Interviewer: The target is a bacterial cupin type-2 domain-containing protein: MEIRRADSRPSSKGPDEYFTGSVRIDPLIEAPDPARVRASSVTFEPGARTAWHTHPLGQTLIVTAGRGWVQEWGGPKKEIGPGDVVWIPPGVKHWHGATSTTQMTHIAIQEAFEGKAVEWLEKVSDEEYDA

The starting nanobody, numbered sequentially, is: QVQLQESGGGLVQAGGSLRLSCAASGRTYSLGTMGWFRQAPGKEREFVATVIKIWGVPVYADFVKGRFTLSRDNAKNMVYLQMNSLKPEDTAVYYCGAARGILSKNDIEKINYWGQGTQVTVSS

Here is the predicted structure of the unmutated complex.
């Protein structure tokens, strides 16, 4: 059994390749084989968001603070808030981030398939974010 | 706290292949980014390929042009670089590098741990 204390985990800026705006990523777990789980706590500043992306085995988001958006490709933007749980099925193109006026924090949980937990796609433009 | 050891370098003819290995030991669960870098004589160390461990998707330098493939074996704490279609300009010392944080491809100065390097020499 291993306890990863809150003050001992690294915190990183979300790479500009995959995020727009200011994003902080706090890794929670990368489970060793044969487990496949990857989890992080992600904090988006107002207006910040992921690129469009998919997950080979899906993704669960658990909102812990603030208010944000989630959107599937071709669907409406939907607001999410504390305590909401979002299930995104495998292969579904989507993005998520904070609203324009509030910070948002969520836990992101996904599984690696053949070592890969995500497929990053194009950035979400300001026009798409604002629509 | 983390040690990195490269192997697999050597002399190869142009058009040939090599597979580099990097064994990581110590507190490897603390690492967020791992990858390969190289330094040719008289030049600065440059990014070749990296992977952010929570996502597992490799990123490559433009000069790679599909010739190199980064892969991992998490059970053995190994990172590999399969190098195909080697050219004389690929001649360099290749370093395994790792960081505790999540790094963009251009953040070489934020690498926390380096291996000692392995020489790759590509003859014409």
């Amino acid at each position: 059994m291993e306890i990863r204390r809150a003050d001992s985990r690294p915190s990183s800026k979300g790479p500009d390749e995959y995020f727009t705006g200011s994003v902080r990523i706090d890794p929670l777990i990368e489970a060793p084989d044969p487990a496949r789980v990857r989890a992080s706590s992600v904090t988006f500043e107002p207006g910040a968001r992921t690129a469009w992306h998919t997950h080979p085995l899906g993704q669960t988001l658990i909102v812990t603070a603030g208010r944000g958006w989630v959107q599937e490709w071709g669907g409406p933007k939907k607001e999410i808030g504390p305590g909401d749980v979002v299930w995104i099925p495998p292969g579904v193109k989507h993005w998520h981030g904070a609203t324009s006026t509030t910070q948002m924090t969520h836990i992101a949980i996904q599984e690696a398939f053949e070592g890969k937990a995500v497929e990053w796609l194009e950035k979400v433009s300001d026009e798409e974010y604002d629509a | 706290q983390v040690q990195l050891q490269e192997s697999g370098g050597g002399l190869v003819q142009a058009g040939g292949s090599l597979r580099l290995s990097c064994a990581a030991s110590g507190r490897t669960y603390s690492l967020g980014t791992m990858g390969w870098f190289r330094q040719a004589p008289g030049k600065e160390r440059e990014f070749v390929a990296t992977v952010i461990k929570i996502w597992g998707v490799p990123v490559y330098a433009d000069f790679v042009k599909g010739r190199f493939t980064l892969s991992r074996d998490n059970a053995k704490n190994m990172v590999y670089l399969q190098m195909n279609s080697l050219k004389p300009e690929d001649t360099a010392v290749y370093y395994c590098g790792a960081a505790r944080g999540i790094l963009s491809k251009n953040d070489i100065e934020k690498i926390n741990y380096w291996g000692q390097g392995t020489q790759v020499t590509v003859s014409s």

Designer: Every structure and outcome here is computed, and none has been checked by experiment.

Interviewer: What do the binder mutations Y29G, I54L and I102V do?

Designer: Y29 rests on target R4, I54 grazes R38, and I102 lies against S12, P15 and I25. Predicted affinity is about unchanged. L54 settles against R38 and S40, perhaps offsetting lost salt bridges to target E30.

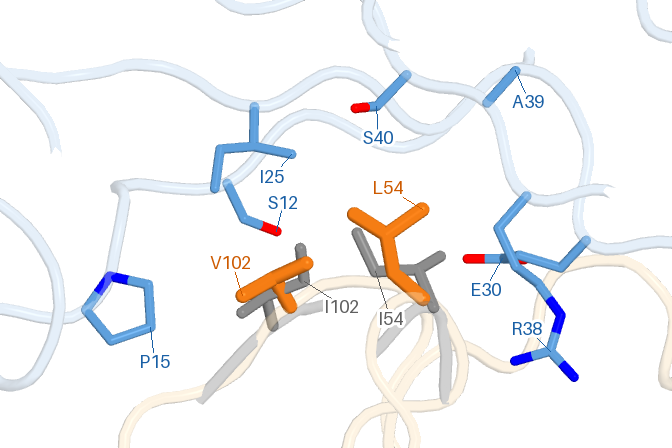
I102V and I54L near target P15, I25 and R38, with old side chains gray, new ones orange and target residues blue. Dashes in these pictures mark polar contacts in a single prediction; some don't hold up in repeat predictions, and the text doesn't count them.

Interviewer: And K53N, V57I and S104F?

Designer: K53 forms a salt bridge with target E30, V57 contacts V118, and S104 hydrogen-bonds to E17. The variant is far less likely to bind, by the model. It has no reliable placement, so contacts cannot explain why.

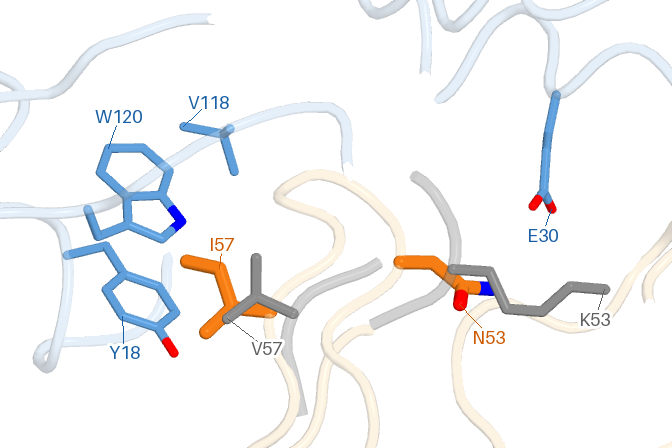
V57I and K53N, overlaid on the earlier pose, near target E30 and V118.

Interviewer: What about Y29F, K53R and G56Y?

Designer: Y29 and K53 meet target R4 and E30, while G56 skims G115 and K116. This ranks far worse. R53 keeps the salt bridge but approaches the similarly charged R4, and Y56 presses against target R38, A112, G115 and K116. Repulsion or crowding may be responsible.

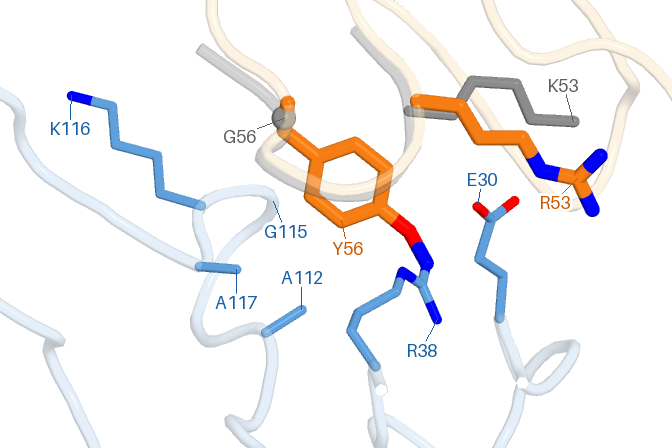
G56Y and K53R near target E30, R38 and K116.

Interviewer: K53H, I54Q and V59I?

Designer: K53 pairs with target E30; I54 and V59 brush R38 and Y18, respectively. Predicted affinity decreases. Q54 hydrogen-bonds to E30 and S40, but binder H53 and R72 make no salt bridge to E30, possibly a poor exchange.

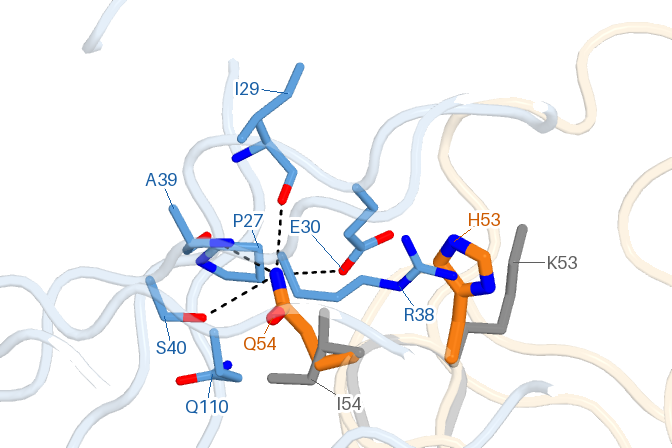
I54Q and K53H near target E30, R38 and S40.

Interviewer: How do V59P, R100K and G101K fare?

Designer: The old residues only graze target Y18, P10 and S12, respectively. The ranking hardly moves. P59 makes no stable contact and K101 hydrogen-bonds to the target's S11 backbone, suggesting tolerant positions at the rim.

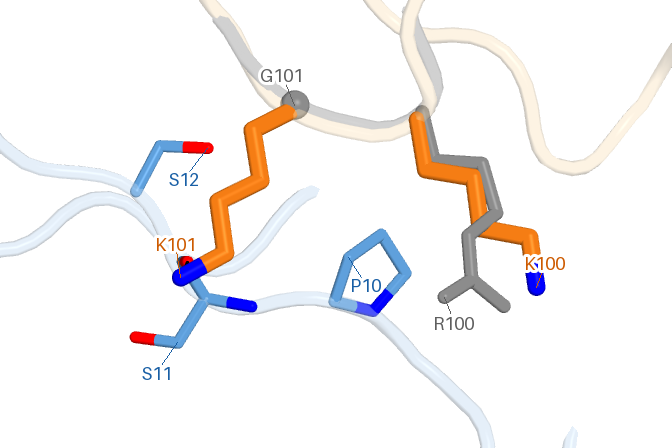
G101K and R100K near target P10, S11 and S12.

Interviewer: Suppose we take K53Y, G56S and S104L?

Designer: These replace the salt bridge to target E30, the glycine beside G115 and the hydrogen bond to E17. They are predicted to weaken binding greatly. S56 hydrogen-bonds to G115, but Y53 is uncharged, and both L104 and binder K105 lack hydrogen bonds to E17. Those polar losses may contribute.

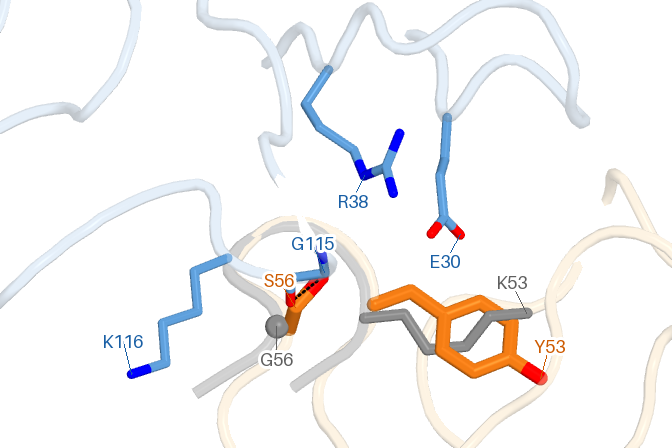
K53Y and G56S near target E30, G115 and K116.

Interviewer: G56T, V59I and G101D?

Designer: The originals lightly touch target G115, Y18 and S12, respectively. The design ranks worse. T56 hydrogen-bonds to R38 and G115, yet binder W55 loses its packing against P15 and Y18, and V57 against V118. A side chain at 56 may displace this CDR2 loop.

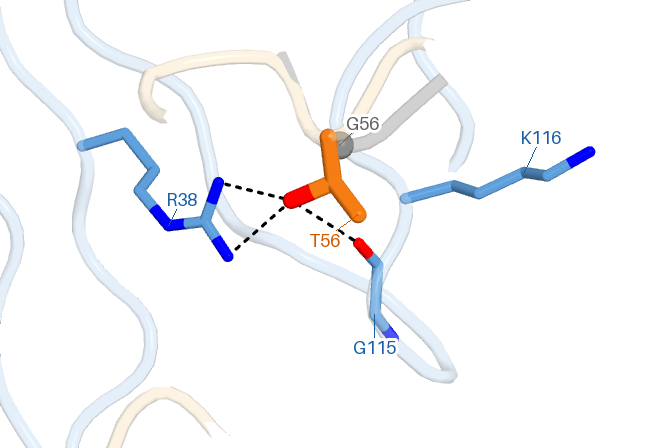
G56T near target R38, G115 and K116.

Interviewer: What happens with K53Y, G56Q and I102N?

Designer: K53 pairs with target E30, G56 borders K116, and I102 covers P15 and I25. By the model, binding becomes far less likely. No trustworthy pose emerges, so blaming lost charge, added bulk or lost hydrophobic contact is guesswork.

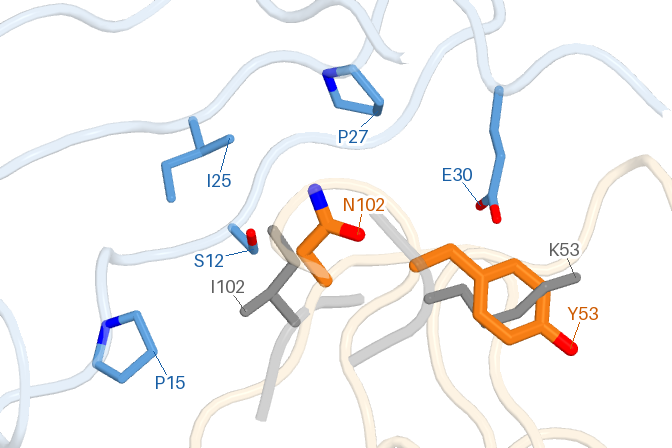
I102N and K53Y near target P15, I25 and E30.

Interviewer: Next, Y29F, V57T and P58T?

Designer: Y29 meets target R4, V57 meets V118, and P58 grazes K116. Predicted affinity increases, making this the reference. F29 retains R4, while T57 nestles against Y18 and W120, hydrogen-bonding to the latter. Binder W55 gains a backbone hydrogen bond with V118. Threonine plausibly helps by adding a hydroxyl to valine's shape, though no mutation is isolated.

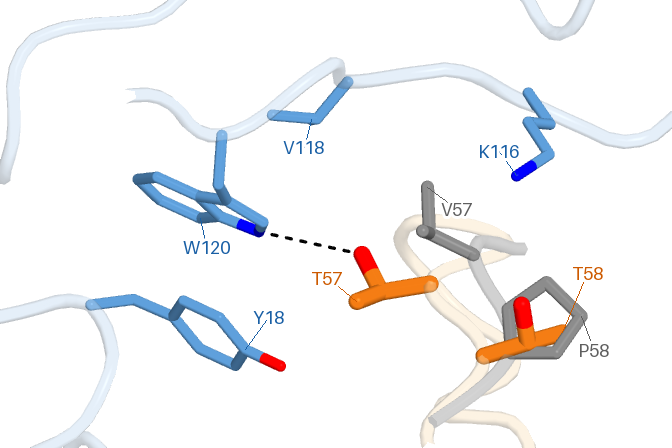
V57T and P58T near target Y18, K116 and W120.

Interviewer: S30T, G56R and T58R?

Designer: S30 brushes target P10, while G56 and T58 skim K116. This ranks far worse. R56 lies against A112, G115 and K116 and close to target R38, so both bulk and charge repulsion are suspects.

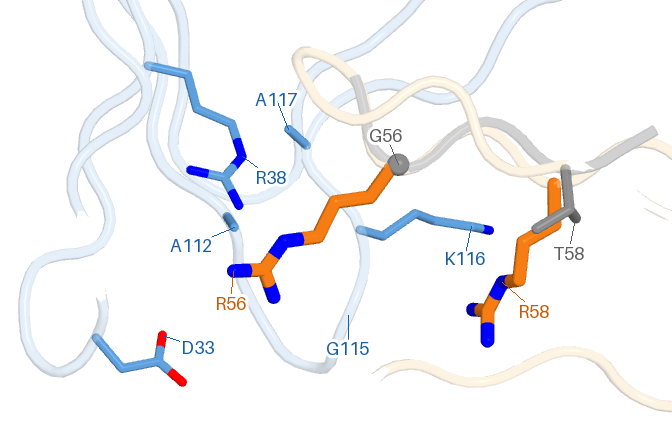
G56R and T58R near target R38, G115 and K116.

Interviewer: What of S30R, K53T and S104G?

Designer: S30 grazes target P10, K53 pairs with E30, and S104 hydrogen-bonds to E17. The set is predicted to strengthen binding and becomes the reference. R30 reaches target S8, but T53 and G104 make only faint contact. The contacts explain the gain poorly, though the salt bridge from 53 appears dispensable here.

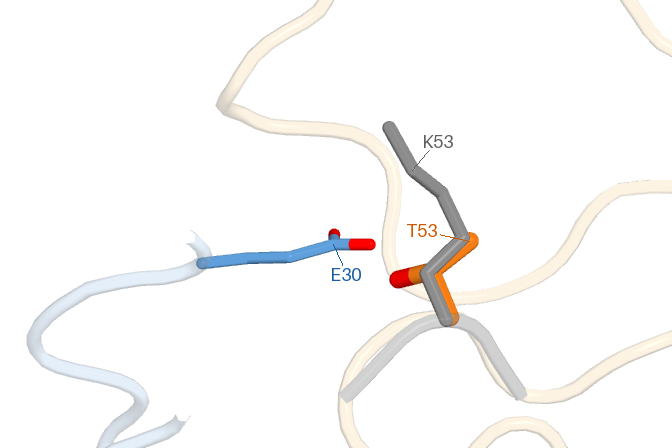
K53T near target E30.

Interviewer: And T53K, G101D and N106G?

Designer: The old residues make glancing contact with target E30, S12 and E17, respectively. This ranks better and is carried forward as the reference. K53 restores the salt bridge, while D101 merely grazes S12 and G106 has no lasting contact. Charge pairing is a plausible cause, but the other mutations may contribute.

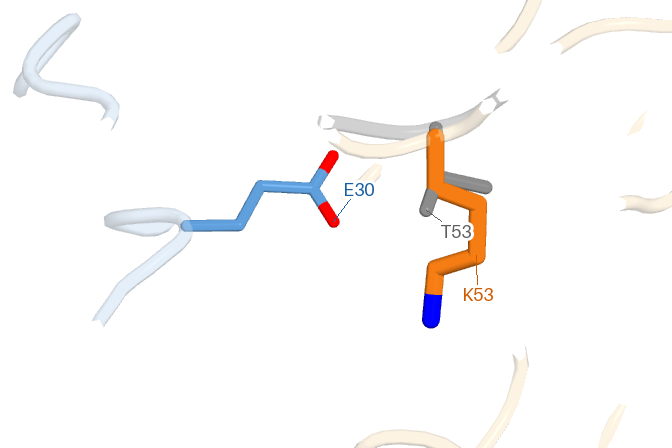
T53K near target E30.

Interviewer: F29S, D101Y and G104A?

Designer: F29 now only brushes target R4, D101 brushes S12, and G104 skims P15 and E17. The model finds this less likely to bind. Y101 spreads over P10, S11 and S12, but binder K105 stops packing against E17, perhaps because CDR3 shifts.

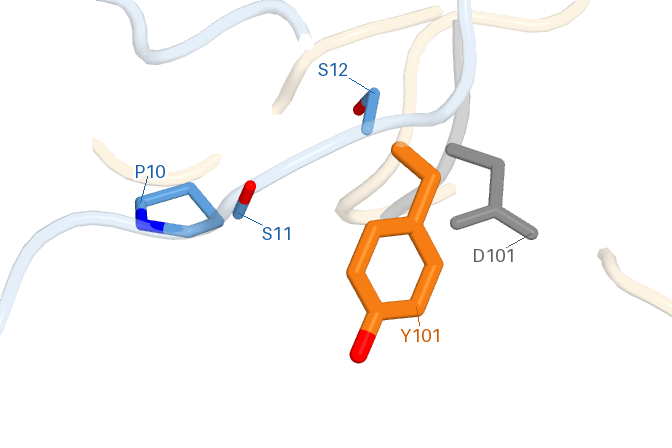
D101Y near target P10, S11 and S12.

Interviewer: How about R30E, W55H and G104Y?

Designer: R30 grazes target S8 and G104 grazes E17, while W55 lies among P15, F19, I25, V118 and W120. Predicted affinity decreases sharply. Y104 meets E17 and Y18, but H55 packs only against V118, keeping its backbone bond to A117. The smaller, more polar ring probably underfills this hydrophobic pocket.

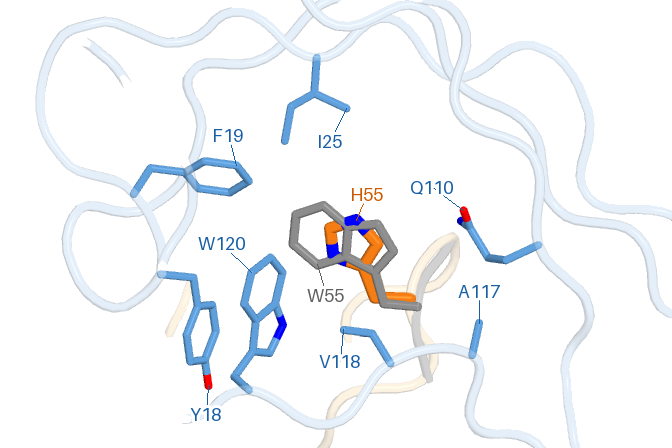
W55H near target F19, I25, V118 and W120.

Interviewer: F29Y, R30S and D101G?

Designer: The current residues lightly touch target R4, S8 and S12, respectively. Reverting them is predicted to weaken binding. Y29 rests on R4, but binder I54 loses its packing with E30, and T58 its hydrogen bond to K116. These rim positions may act indirectly.

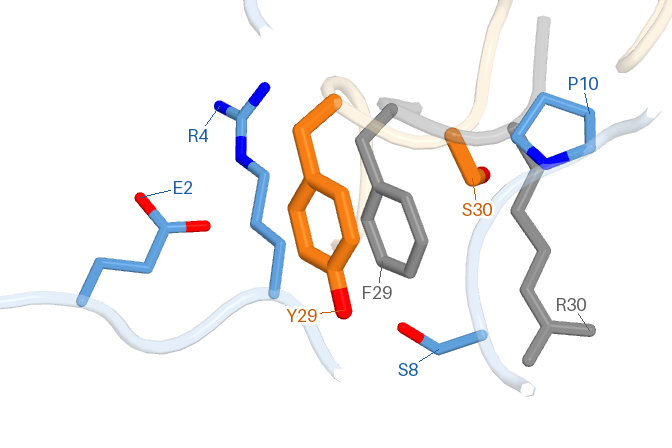
F29Y and R30S near target R4, S8 and P10.

Interviewer: G56H, I102V and K105R?

Designer: G56's backbone hydrogen-bonds to target K116, I102 covers S12, P15 and I25, and K105 leans on E17. The variant ranks far worse. H56 presses against G115 and K116 without that bond, and binder T58 loses its own bond to K116. Since I102V appeared earlier in a neutral trial, suspicion falls more on H56, though R105 is not excluded.

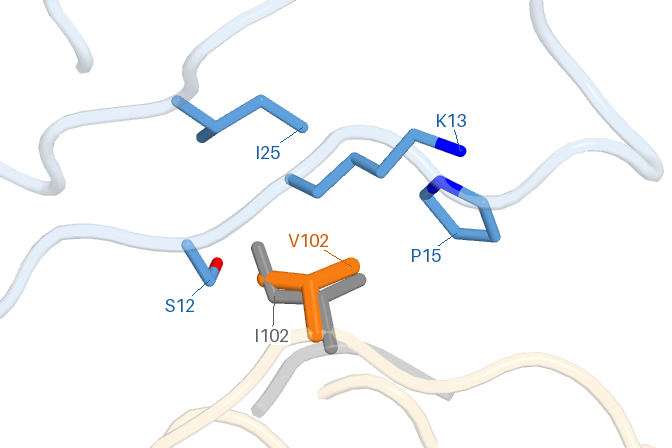
I102V near target S12, P15 and I25.

Interviewer: And F29Y, R30I and R100V?

Designer: The old residues graze target R4, S8 and S12, respectively. Predicted affinity stays about level. Y29 rests on R4, while I30 and V100 just reach P10, suggesting some freedom at this edge.

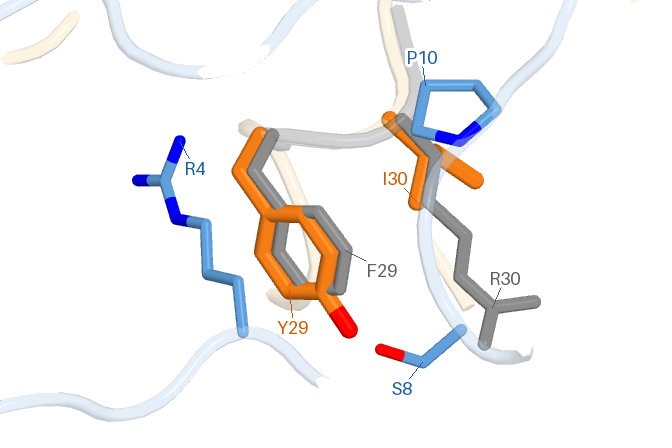
F29Y and R30I near target R4, S8 and P10.

Interviewer: Which design is best overall?

Designer: The reference from trial 12, which ranks far better than the start and has a confidently predicted interface. It carries Y29F, S30R, V57T, P58T, G101D, S104G and N106G: QVQLQESGGGLVQAGGSLRLSCAASGRTFRLGTMGWFRQAPGKEREFVATVIKIWGTTVYADFVKGRFTLSRDNAKNMVYLQMNSLKPEDTAVYYCGAARDILGKGDIEKINYWGQGTQVTVSS

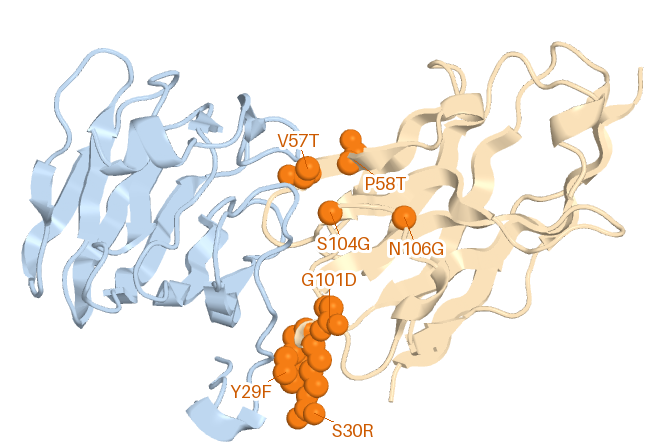
The final complex, with the target pale blue, the binder pale orange and side chains differing from the start as orange spheres.

Interviewer: What does this target want from a binder?

Designer: The predictions favor an interface built around CDR2. A large aromatic, W55, fills the pocket of target P15, F19, I25, V118 and W120. Small hydroxyl-bearing side chains, T57 and T58, hydrogen-bond to target W120 and K116. K53 and framework R72 supply positive charge for target E30, although one improved design lacks the lysine. Aliphatic side chains suit binder 54, against target E30 and R38, and binder 102 in CDR3, against P15 and I25. Binder positions 29, 30, 100 and 101 look more flexible in their requirements.

The predictions also favor keeping glycine at 56: every trial replacing it ranks worse, though always with other mutations present. They argue against shrinking W55, putting bulk at 104, or bringing extra positive charge close to target R4 and R38.